Mutational analysis of an antibody Fv designed against a DUF1871 protein

The target is a DUF1871 domain-containing protein from Planctomycetaceae, possibly a single domain of it: MKLNIENRKYEFVLRSLHERWDPIGIYSEDAPYDEYARYASGVIKLLELGSQVNEIYDYLFSVETLSIGLKGDPKRTLEFAEWIKDSYSDEFK

The starting binder is an antibody Fv with a heavy and a light chain: VH: EVQLVESGGGLVQPGGSLRLSCAASGFTFGIYGMHWVRQAPGKGLEWVASIIMIEDFIYYADSVKGRFTISADTSKNTAYLQMNSLRAEDTAVYYCARGLAVLVFDYWGQGTLVTVSS VL: DIQMTQSPSSLSASVGDRVTITCRASQSILYALAWYQQKPGKAPKLLIYSATFLQSGVPSRFSGSRSGTDFTLTISSLQPEDFATYYCQQFDRNSATFGQGTKVEIK

Computed backbone of the complex, before any changes:
């Protein structure tokens, strides 16, 4: 199978959202699967634009609290924003 | 500093058309949502339309669907609202606003008045 | 459609008073609510997002809270610059709805 760079970037970010951020958690089986797919594309655009950590954080926190409607976890979301910025840069240098 | 400047308002007859512009500066345009919110004289706020560029989504209020079109030109840092088939009830001050990537409006322009009257 | 019922429609208060404004959603919106302040002739200004988080640059006398579908904006000690109209706003993924507004007037 041919694996292009765009598919690798998408898979990496989608897995990261699911495995390391996952604000809905495992008990939220009713959460739309495509909800994270939509946000993976947004996160990739932010990373490709060279966005700062606070811009990535603002996007993710607005998704968590305003799109999904959760109370939100600023510390966890900031930590994930920092992590994904560094990890994406390292993975796709 | 974030700035939003609306233009294109004016007097138009019912059934007419106008195009509003919102020139943006002081932030990375393509990563935020751009929105139009209107306020009829002496009335409350009414959301009109949104373009969420980072997610490639466009949304309209039911009251304007089929008549209004929101768009953006990231090369010019400008959002647009094309208003067709205007009605008297479309008379309002039209604000453009920036969203925190979704429909929460953290920065607003000063508004442009649209008057639809014979 | 989600309806937002904002109350009261107006109130009169003195400087130093504790002011409370409420919004009720017709169904659960979790924390997907914002509060705005608008002064006459000016654009609205975001005060509170995600029901409880204070926007940068907003004085700490403003706070937001949620109890189920009931949301509250509180001004702990009203100041002269706080006389304005206040709006709540909910959104889902594809639409936004403002409350009808609460005008806060000086007594």
């Amino acid at each position: 199978m041919k694996l292009n760079i765009e598919n690798r970037k998408y898979e990496f970010v989608l897995r990261s959202l699911h495995e390391r951020w996952d604000p809905i958690g495992i008990y939220s089986e009713d959460a739309p699967y495509d909800e994270y797919a939509r946000y993976a594309s947004g996160v990739i655009k932010l990373l490709e634009l060279g966005s700062q950590v606070n811009e990535i954080y603002d996007y993710l926190f607005s998704v968590e609290t305003l799109s999904i409607g959760l109370k939100g976890d600023p510390k966890r979301t900031l930590e994930f924003a920092e992590w994904i910025k560094d990890s994406y840069s390292d993975e796709f240098k | 500093e974030v700035q939003l400047v609306e233009s294109g308002g004016g007097l138009v007859q019912p059934g007419g058309s106008l195009r509003l512009s919102c020139a943006a500066s002081g932030f990375t345009f393509g990563i935020y949502g751009m929105h139009w919110v209107r306020q009829a004289p002496g009335k409350g706020l009414e959301w009109v339309a949104s373009i969420i560029m980072i997610e490639d989504f466009i949304y309209y209020a039911d009251s304007v669907k089929g008549r209004f079109t929101i768009s953006a030109d990231t090369s010019k840092n400008t959002a647009y609202l094309q208003m067709n088939s205007l009605r008297a009830e479309d008379t309002a001050v039209y604000y453009c606003a920036r969203g925190l990537a979704v429909l929460v409006f953290d920065y607003w322009g000063q508004g442009t008045l649209v008057t639809v009257s014979s | 459609d989600i309806q937002m019922t904002q109350s009261p429609s107006s109130l009169s208060a003195s400087v130093g008073d504790r002011v409370t404004i409420t919004c009720r959603a017709s169904q659960s919106i979790l924390y997907a609510l914002a509060w705005y302040q608008q002064k006459p002739g000016k654009a609205p200004k975001l005060l509170i997002y995600s029901a409880t988080f204070l926007q940068s640059g907003v004085p700490s006398r403003f706070s937001g809270s949620r109890s189920g579908t009931d949301f509250t904006l509180t001004i702990s000690s009203l100041q002269p610059e706080d006389f304005a109209t206040y709006y709540c706003q909910q959104f889902d993924r594809n639409s936004a709805t403002f409350g009808q507004g609460t005008k806060v007037e000086i007594k």

The site is largely helical. In the starting complex, heavy CDR-H2 lies against target Gly42, Lys45, Leu46 and Tyr59, while CDR-H3 covers Tyr59, Ser62 and Leu66. The light chain also reaches target Leu66, along with Phe61, Thr65 and a loop containing Gly69 and Lys71. All structures and effects described here come from computation, not from experiment.

Numbering is sequential along each chain and follows no antibody scheme. Residues marked heavy or light belong to the binder. Each candidate is made from, and compared with, the best design so far, called the reference.

1. If the binder undergoes heavy V102L and light Y31G, its complex with the target is predicted to form far less readily, and neither mutation is kept. In the reference, heavy Val102 rests on target Ser62 and Leu66, while light Tyr31 makes a backbone hydrogen bond with target Gly69 and lies against Leu70 and Lys71. The candidate has no reliable modelled position on the target. Leucine may crowd the helix, or glycine may loosen CDR-L1, but the effects cannot be separated.

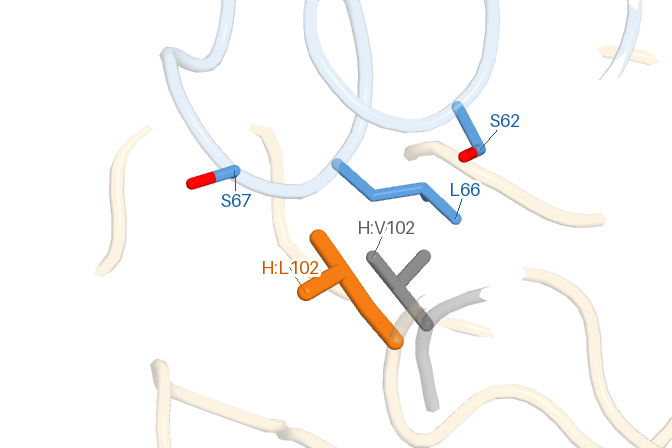
Heavy V102L beside target Ser62, Leu66 and Ser67, with the old side chain in gray, the new one in orange and target residues in blue. Here and below, any dashes link polar atoms that lie close in one sampled model; the text follows the consensus of the predictions, so the two can differ.

2. Once heavy I31S, L100V and A101N and light Y31N are made, the binder is expected to grip the target more tightly, and this candidate becomes the reference. Heavy Ser31 gives up the isoleucine's contact with target Leu46, stays against Glu55 and hydrogen-bonds to Ser51. Heavy residue 100 shifts from target Ser62 to Asp58. Heavy Asn101 only grazes target Tyr59, where the alanine packed, and light Asn31 loses the tyrosine's hold on the target loop.

Elsewhere, heavy Thr28 and Tyr32 engage target Glu55, and Tyr32 also meets Asp58, although heavy Glu55 loses its salt bridge to target Arg38. A better fit of CDR-H1 to this polar patch may outweigh the losses, but no single mutation can be credited.

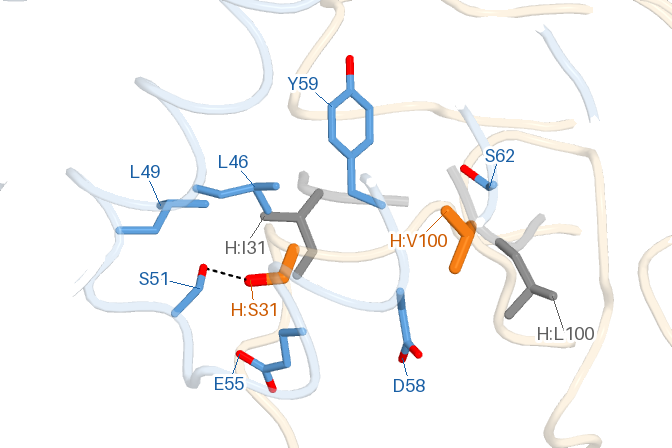
Heavy I31S and L100V near target Leu46, Ser51, Glu55, Asp58 and Ser62.

3. With heavy I54T and light R93K in place, predicted binding falls sharply, and the reference stands. Heavy Ile54 packs against target Lys45 and Tyr59 and forms a backbone hydrogen bond with Lys45, while light Arg93 sits near the like charge of target Arg38. No dependable complex emerges for the candidate. Threonine plausibly brings a hydroxyl into a place suited to hydrocarbon, and lysine keeps the positive charge, though either mutation could be responsible.

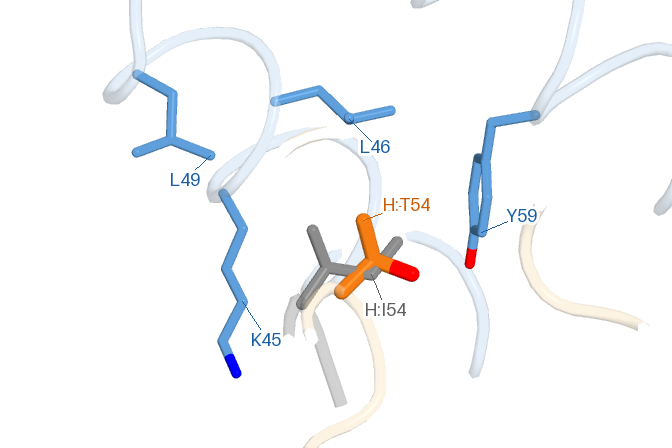
Heavy I54T among target Lys45, Leu46, Leu49 and Tyr59.

4. Following heavy T28H and V100N, computed affinity decreases greatly, and both mutations are discarded. Heavy Thr28 hydrogen-bonds to target Glu55 through both backbone and side chain, and heavy Val100 leans on target Asp58. The candidate cannot be placed with confidence. A bulky imidazole may fail to reproduce the threonine's geometry, and asparagine removes a nonpolar surface from CDR-H3.

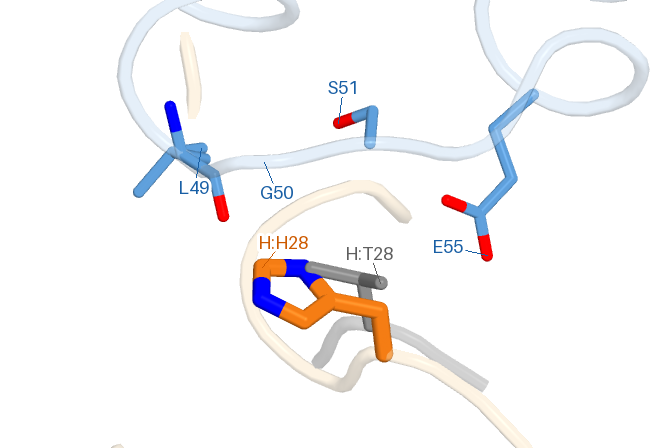
Heavy T28H near target Leu49, Gly50, Ser51 and Glu55.

5. Checked in silico, heavy F27D with light R93T looks like a major downgrade, so the reference is unchanged. Heavy Phe27 makes only glancing contact with target Glu55, and light Arg93 remains near target Arg38. Again the binding geometry is unresolved. Threonine should relieve charge repulsion, so suspicion falls on the aspartate, which approaches an acidic patch and replaces a ring that commonly supports CDR-H1. That attribution is an inference.

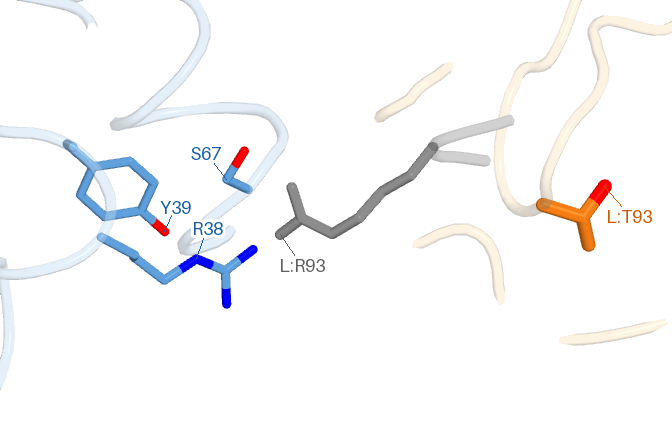
Light R93T near target Arg38, Tyr39 and Ser67, with the candidate laid onto the reference pose.

6. Set against the reference, the candidate with light A32K and R93N is predicted to bind tighter, and it takes over. Light Lys32 just brushes target Leu66, as the alanine did. Light Asn93 has no persistent target contact, so the positive charge beside target Arg38 is gone, and heavy Val102 now packs on target Leu66. Reduced repulsion is a reasonable explanation, but it is not isolated, and candidate 5 shows that removing this charge does not guarantee a gain.

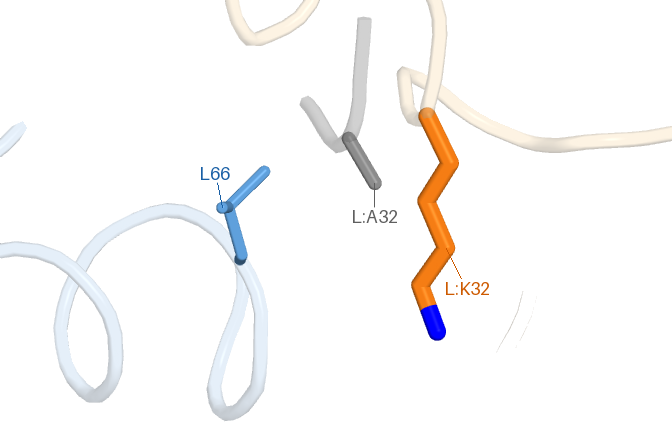
Light A32K beside target Leu66.

7. If heavy Y32H and M53W are introduced, the complex is expected to form much less readily, and neither is retained. Heavy His32 preserves the tyrosine's hydrogen bond to target Asp58 and its contact with Glu55, but no longer packs on Asp58. Heavy Trp53 loses the methionine's backbone hydrogen bond to target Lys45. Heavy Ser31 also lets go of target Ser51, while heavy Thr28 gains contact with target Leu49. The smaller ring at 32 or the bulkier one at 53 may unseat these neighbouring loops.

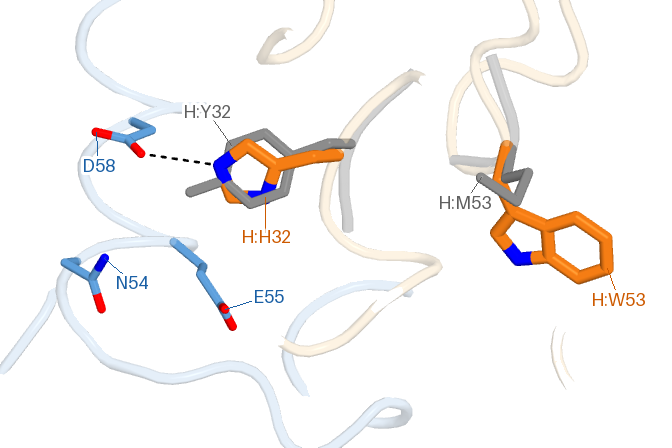
Heavy Y32H and M53W, shown with target Asn54, Glu55 and Asp58.

8. Once heavy M53L and I54V and light F53S are made, the modelled binder grips more tightly, and all three enter the reference. Heavy Leu53 keeps the backbone hydrogen bond to target Lys45. Heavy Val54 retains target Leu46 and Tyr59 while exchanging Lys45 for Gly42. Light Ser53 abandons the phenylalanine's contacts with target Thr65 and Lys71.

Heavy Glu55 now packs on target Tyr59, heavy Asn101 hydrogen-bonds to target Ser67, and light Tyr49 moves from target Phe61 to Leu66, although light Asn31 loses a bond to the target Thr65 backbone. Smaller side chains may together let the Fv settle closer to the helices.

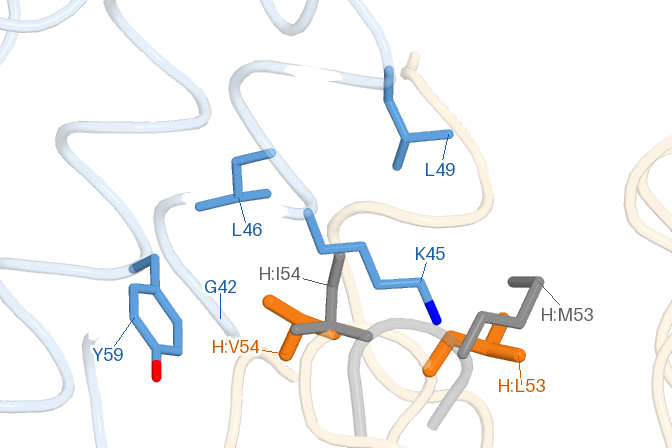
Heavy I54V and M53L near target Gly42, Lys45, Leu46, Leu49 and Tyr59.

9. With heavy V54P and N101D and light S50T and F91L in place, computed binding drops steeply, and the set is rejected. All four positions work at the reference interface. Heavy Val54 covers target Gly42, Leu46 and Tyr59, and heavy Asn101 lies on Tyr59 while hydrogen-bonding to Ser62 and Ser67. Light Ser50 bonds to the target Thr65 backbone, and light Phe91 rests on target Leu66. The candidate yields no trustworthy arrangement. Proline constrains the backbone and aspartate lacks the amide donor, but the cause remains open.

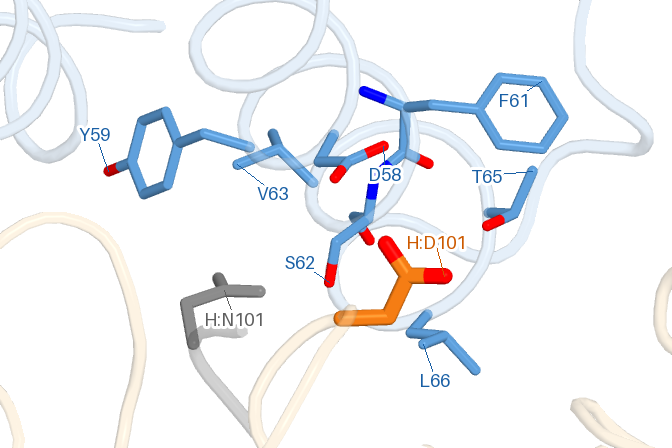
Heavy N101D near target Asp58, Tyr59, Ser62 and Leu66, with the candidate laid onto the reference pose.

10. Following heavy D106Q, predicted affinity increases, and the mutation is carried forward. The aspartate has no lasting target contact, and the glutamine only skims target Leu66. Although the gain belongs to this mutation alone, the contacts do little to explain it. A neutral residue at the base of CDR-H3 may be easier to accommodate near the hydrophobic leucine.

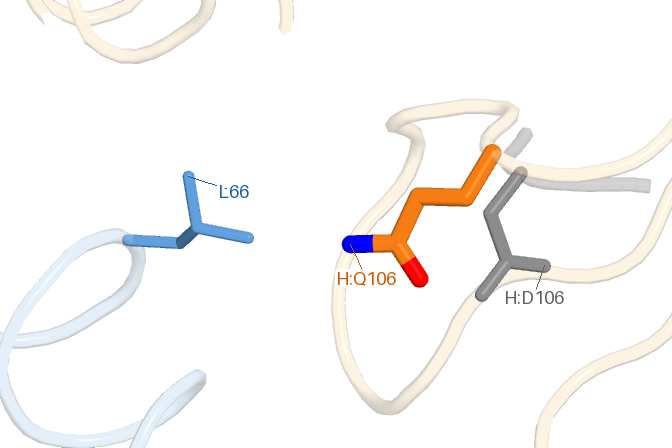
Heavy D106Q beside target Leu66.

11. Examined in silico, light N94D appears to make little difference to binding, and the reference keeps its asparagine. Neither side chain holds a contact with the target. The added charge in CDR-L3 is presumably too remote to matter.

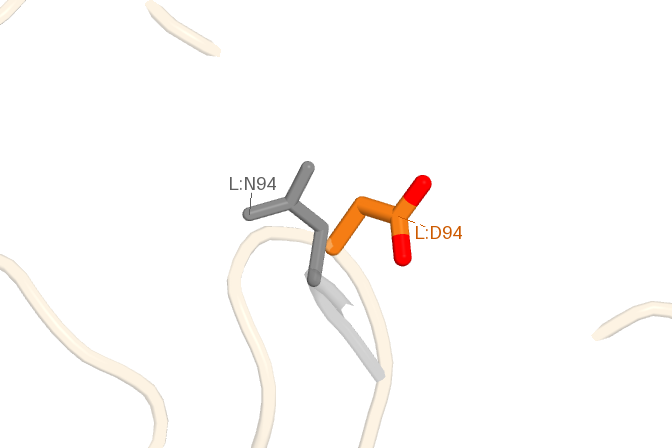
Light N94D, with no target residue close enough to be drawn.

12. Compared with the reference, the heavy D56L candidate is predicted to bind more weakly and is set aside. Heavy Asp56 forms a salt bridge with target Lys45, whereas leucine scarcely reaches that residue. As this is the only mutation, the result suggests that the charge pair contributes and that a hydrocarbon of similar size cannot replace it.

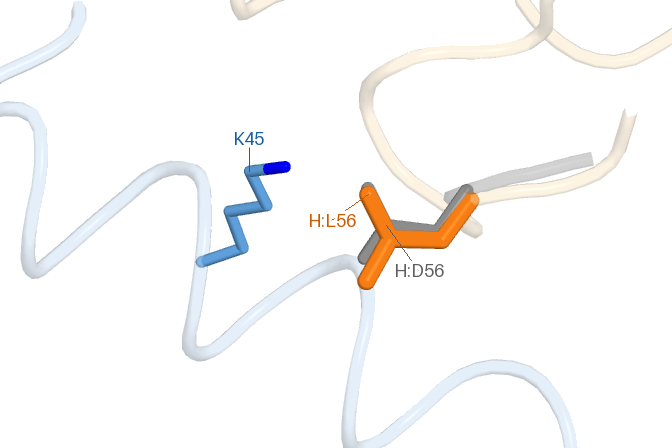
Heavy D56L beside target Lys45.

13. If the binder undergoes heavy V100Y and N101D and light Y49A and S50K, the modelled complex forms far less readily, and the reference is retained. Heavy Tyr100 lies on target Asp58 instead of Tyr59 and Ser62. Heavy Asp101 stays against target Tyr59 but forfeits the hydrogen bonds to Ser62 and Ser67. Light Ala49 loses target Leu66, while light Lys50 reaches it and trades a bond to the Thr65 backbone for one to its side chain.

Heavy Val104 also leaves target Leu66, and heavy Glu55 stops packing on target Tyr59. New CDR-H1 contacts with target Ser51 and Glu55 apparently cannot offset this erosion of the centre. N101D also occurs in candidate 9, which makes it suspect without isolating it.

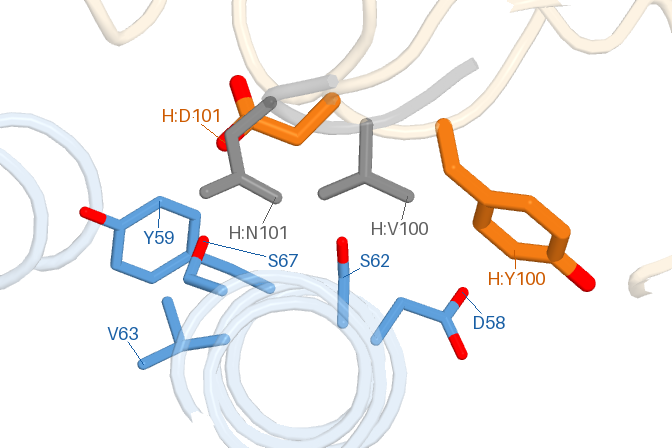
Heavy N101D and V100Y near target Asp58, Tyr59, Ser62, Val63 and Ser67.

14. Once heavy V54R is made, the binder is expected to grip far more loosely, so valine stays. The arginine keeps contact with target Gly42, Leu46 and Tyr59 and adds Lys45. However, heavy Asp56 loses its salt bridge to that lysine, and heavy Glu55 no longer packs on target Tyr59. A long, positive side chain beside target Lys45 probably disturbs its neighbours, so touching more of the target brings no benefit.

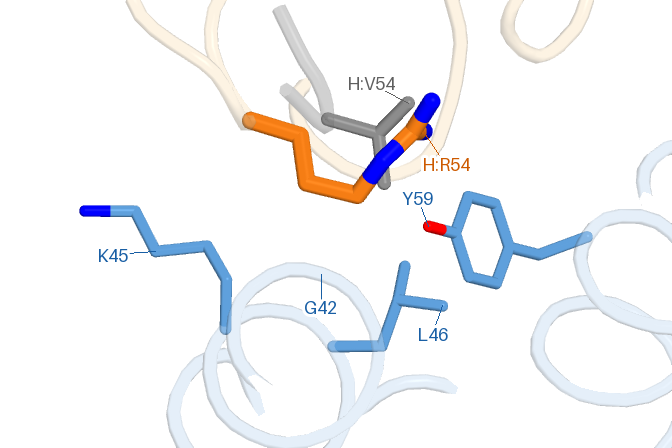
Heavy V54R among target Gly42, Lys45, Leu46 and Tyr59.

15. With heavy F29I and light S95T in place, predicted binding rises, and the candidate becomes the reference. Neither position makes steady contact with the target, before or after. The one gain is heavy Ser31 packing on target Glu55. Isoleucine might adjust CDR-H1 from within, but the contacts leave the improvement largely unexplained.

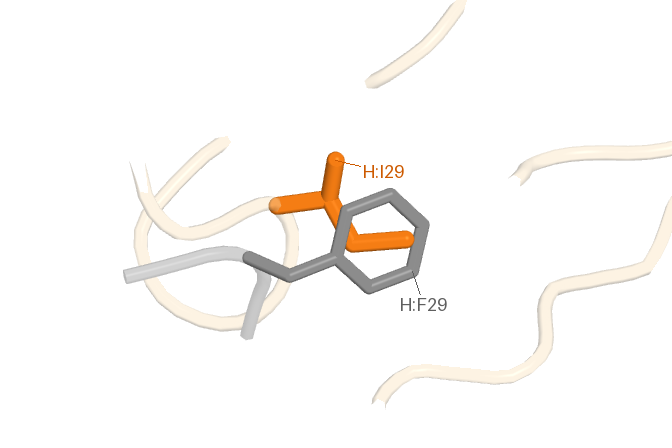
Heavy F29I, with no target residue near enough to be drawn.

Candidate 15 is the best design overall, with a confidently modelled interface and much stronger predicted binding than the starting Fv. It carries heavy F29I, I31S, M53L, I54V, L100V, A101N and D106Q, and light Y31N, A32K, F53S, R93N and S95T.

Its sequence is: VH: EVQLVESGGGLVQPGGSLRLSCAASGFTIGSYGMHWVRQAPGKGLEWVASIILVEDFIYYADSVKGRFTISADTSKNTAYLQMNSLRAEDTAVYYCARGVNVLVFQYWGQGTLVTVSS VL: DIQMTQSPSSLSASVGDRVTITCRASQSILNKLAWYQQKPGKAPKLLIYSATSLQSGVPSRFSGSRSGTDFTLTISSLQPEDFATYYCQQFDNNTATFGQGTKVEIK

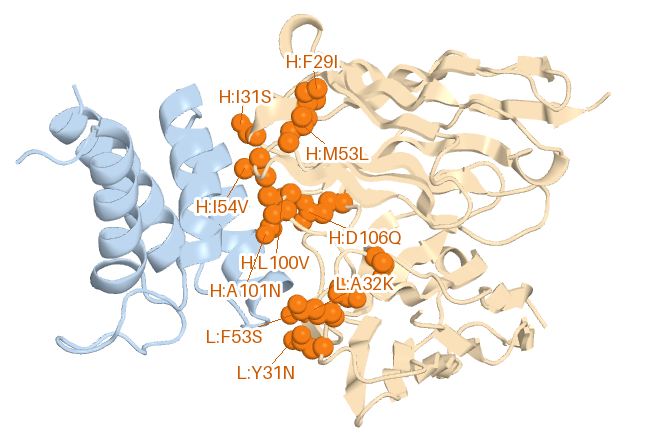
The whole final complex, with the target in pale blue, the binder in pale orange and side chains that differ from the start as orange spheres.

The predictions favor a binder that covers two hydrophobic patches and surrounds them with polar partners. Target Leu46 and Tyr59 suit a compact aliphatic residue at heavy 54, with heavy Glu55, Val100 and Asn101 also lying on Tyr59. Target Leu66 is enclosed by heavy Val102 and Val104 and the rings of light Tyr49 and Phe91.

Around these patches, the models favor an acid at heavy 56 for target Lys45, a neutral amide at heavy 101 for target Ser62 and Ser67, and hydroxyl groups at heavy 31 and 32 for target Ser51 and Asp58. Light Ser50, Lys32 and Asn31 hydrogen-bond to the target backbone at Thr65, Ser67 and Gly69, respectively, and light Thr52 bonds to target Lys71. Glutamine is preferred to aspartate at heavy 106.

The clearest things to avoid, on single-mutation evidence, are arginine at heavy 54 and loss of the acid at heavy 56. Threonine or proline at heavy 54, aspartate at heavy 27 or 101, and bulky rings at heavy 53 or 100 are disfavored more tentatively, since each appears only alongside other mutations.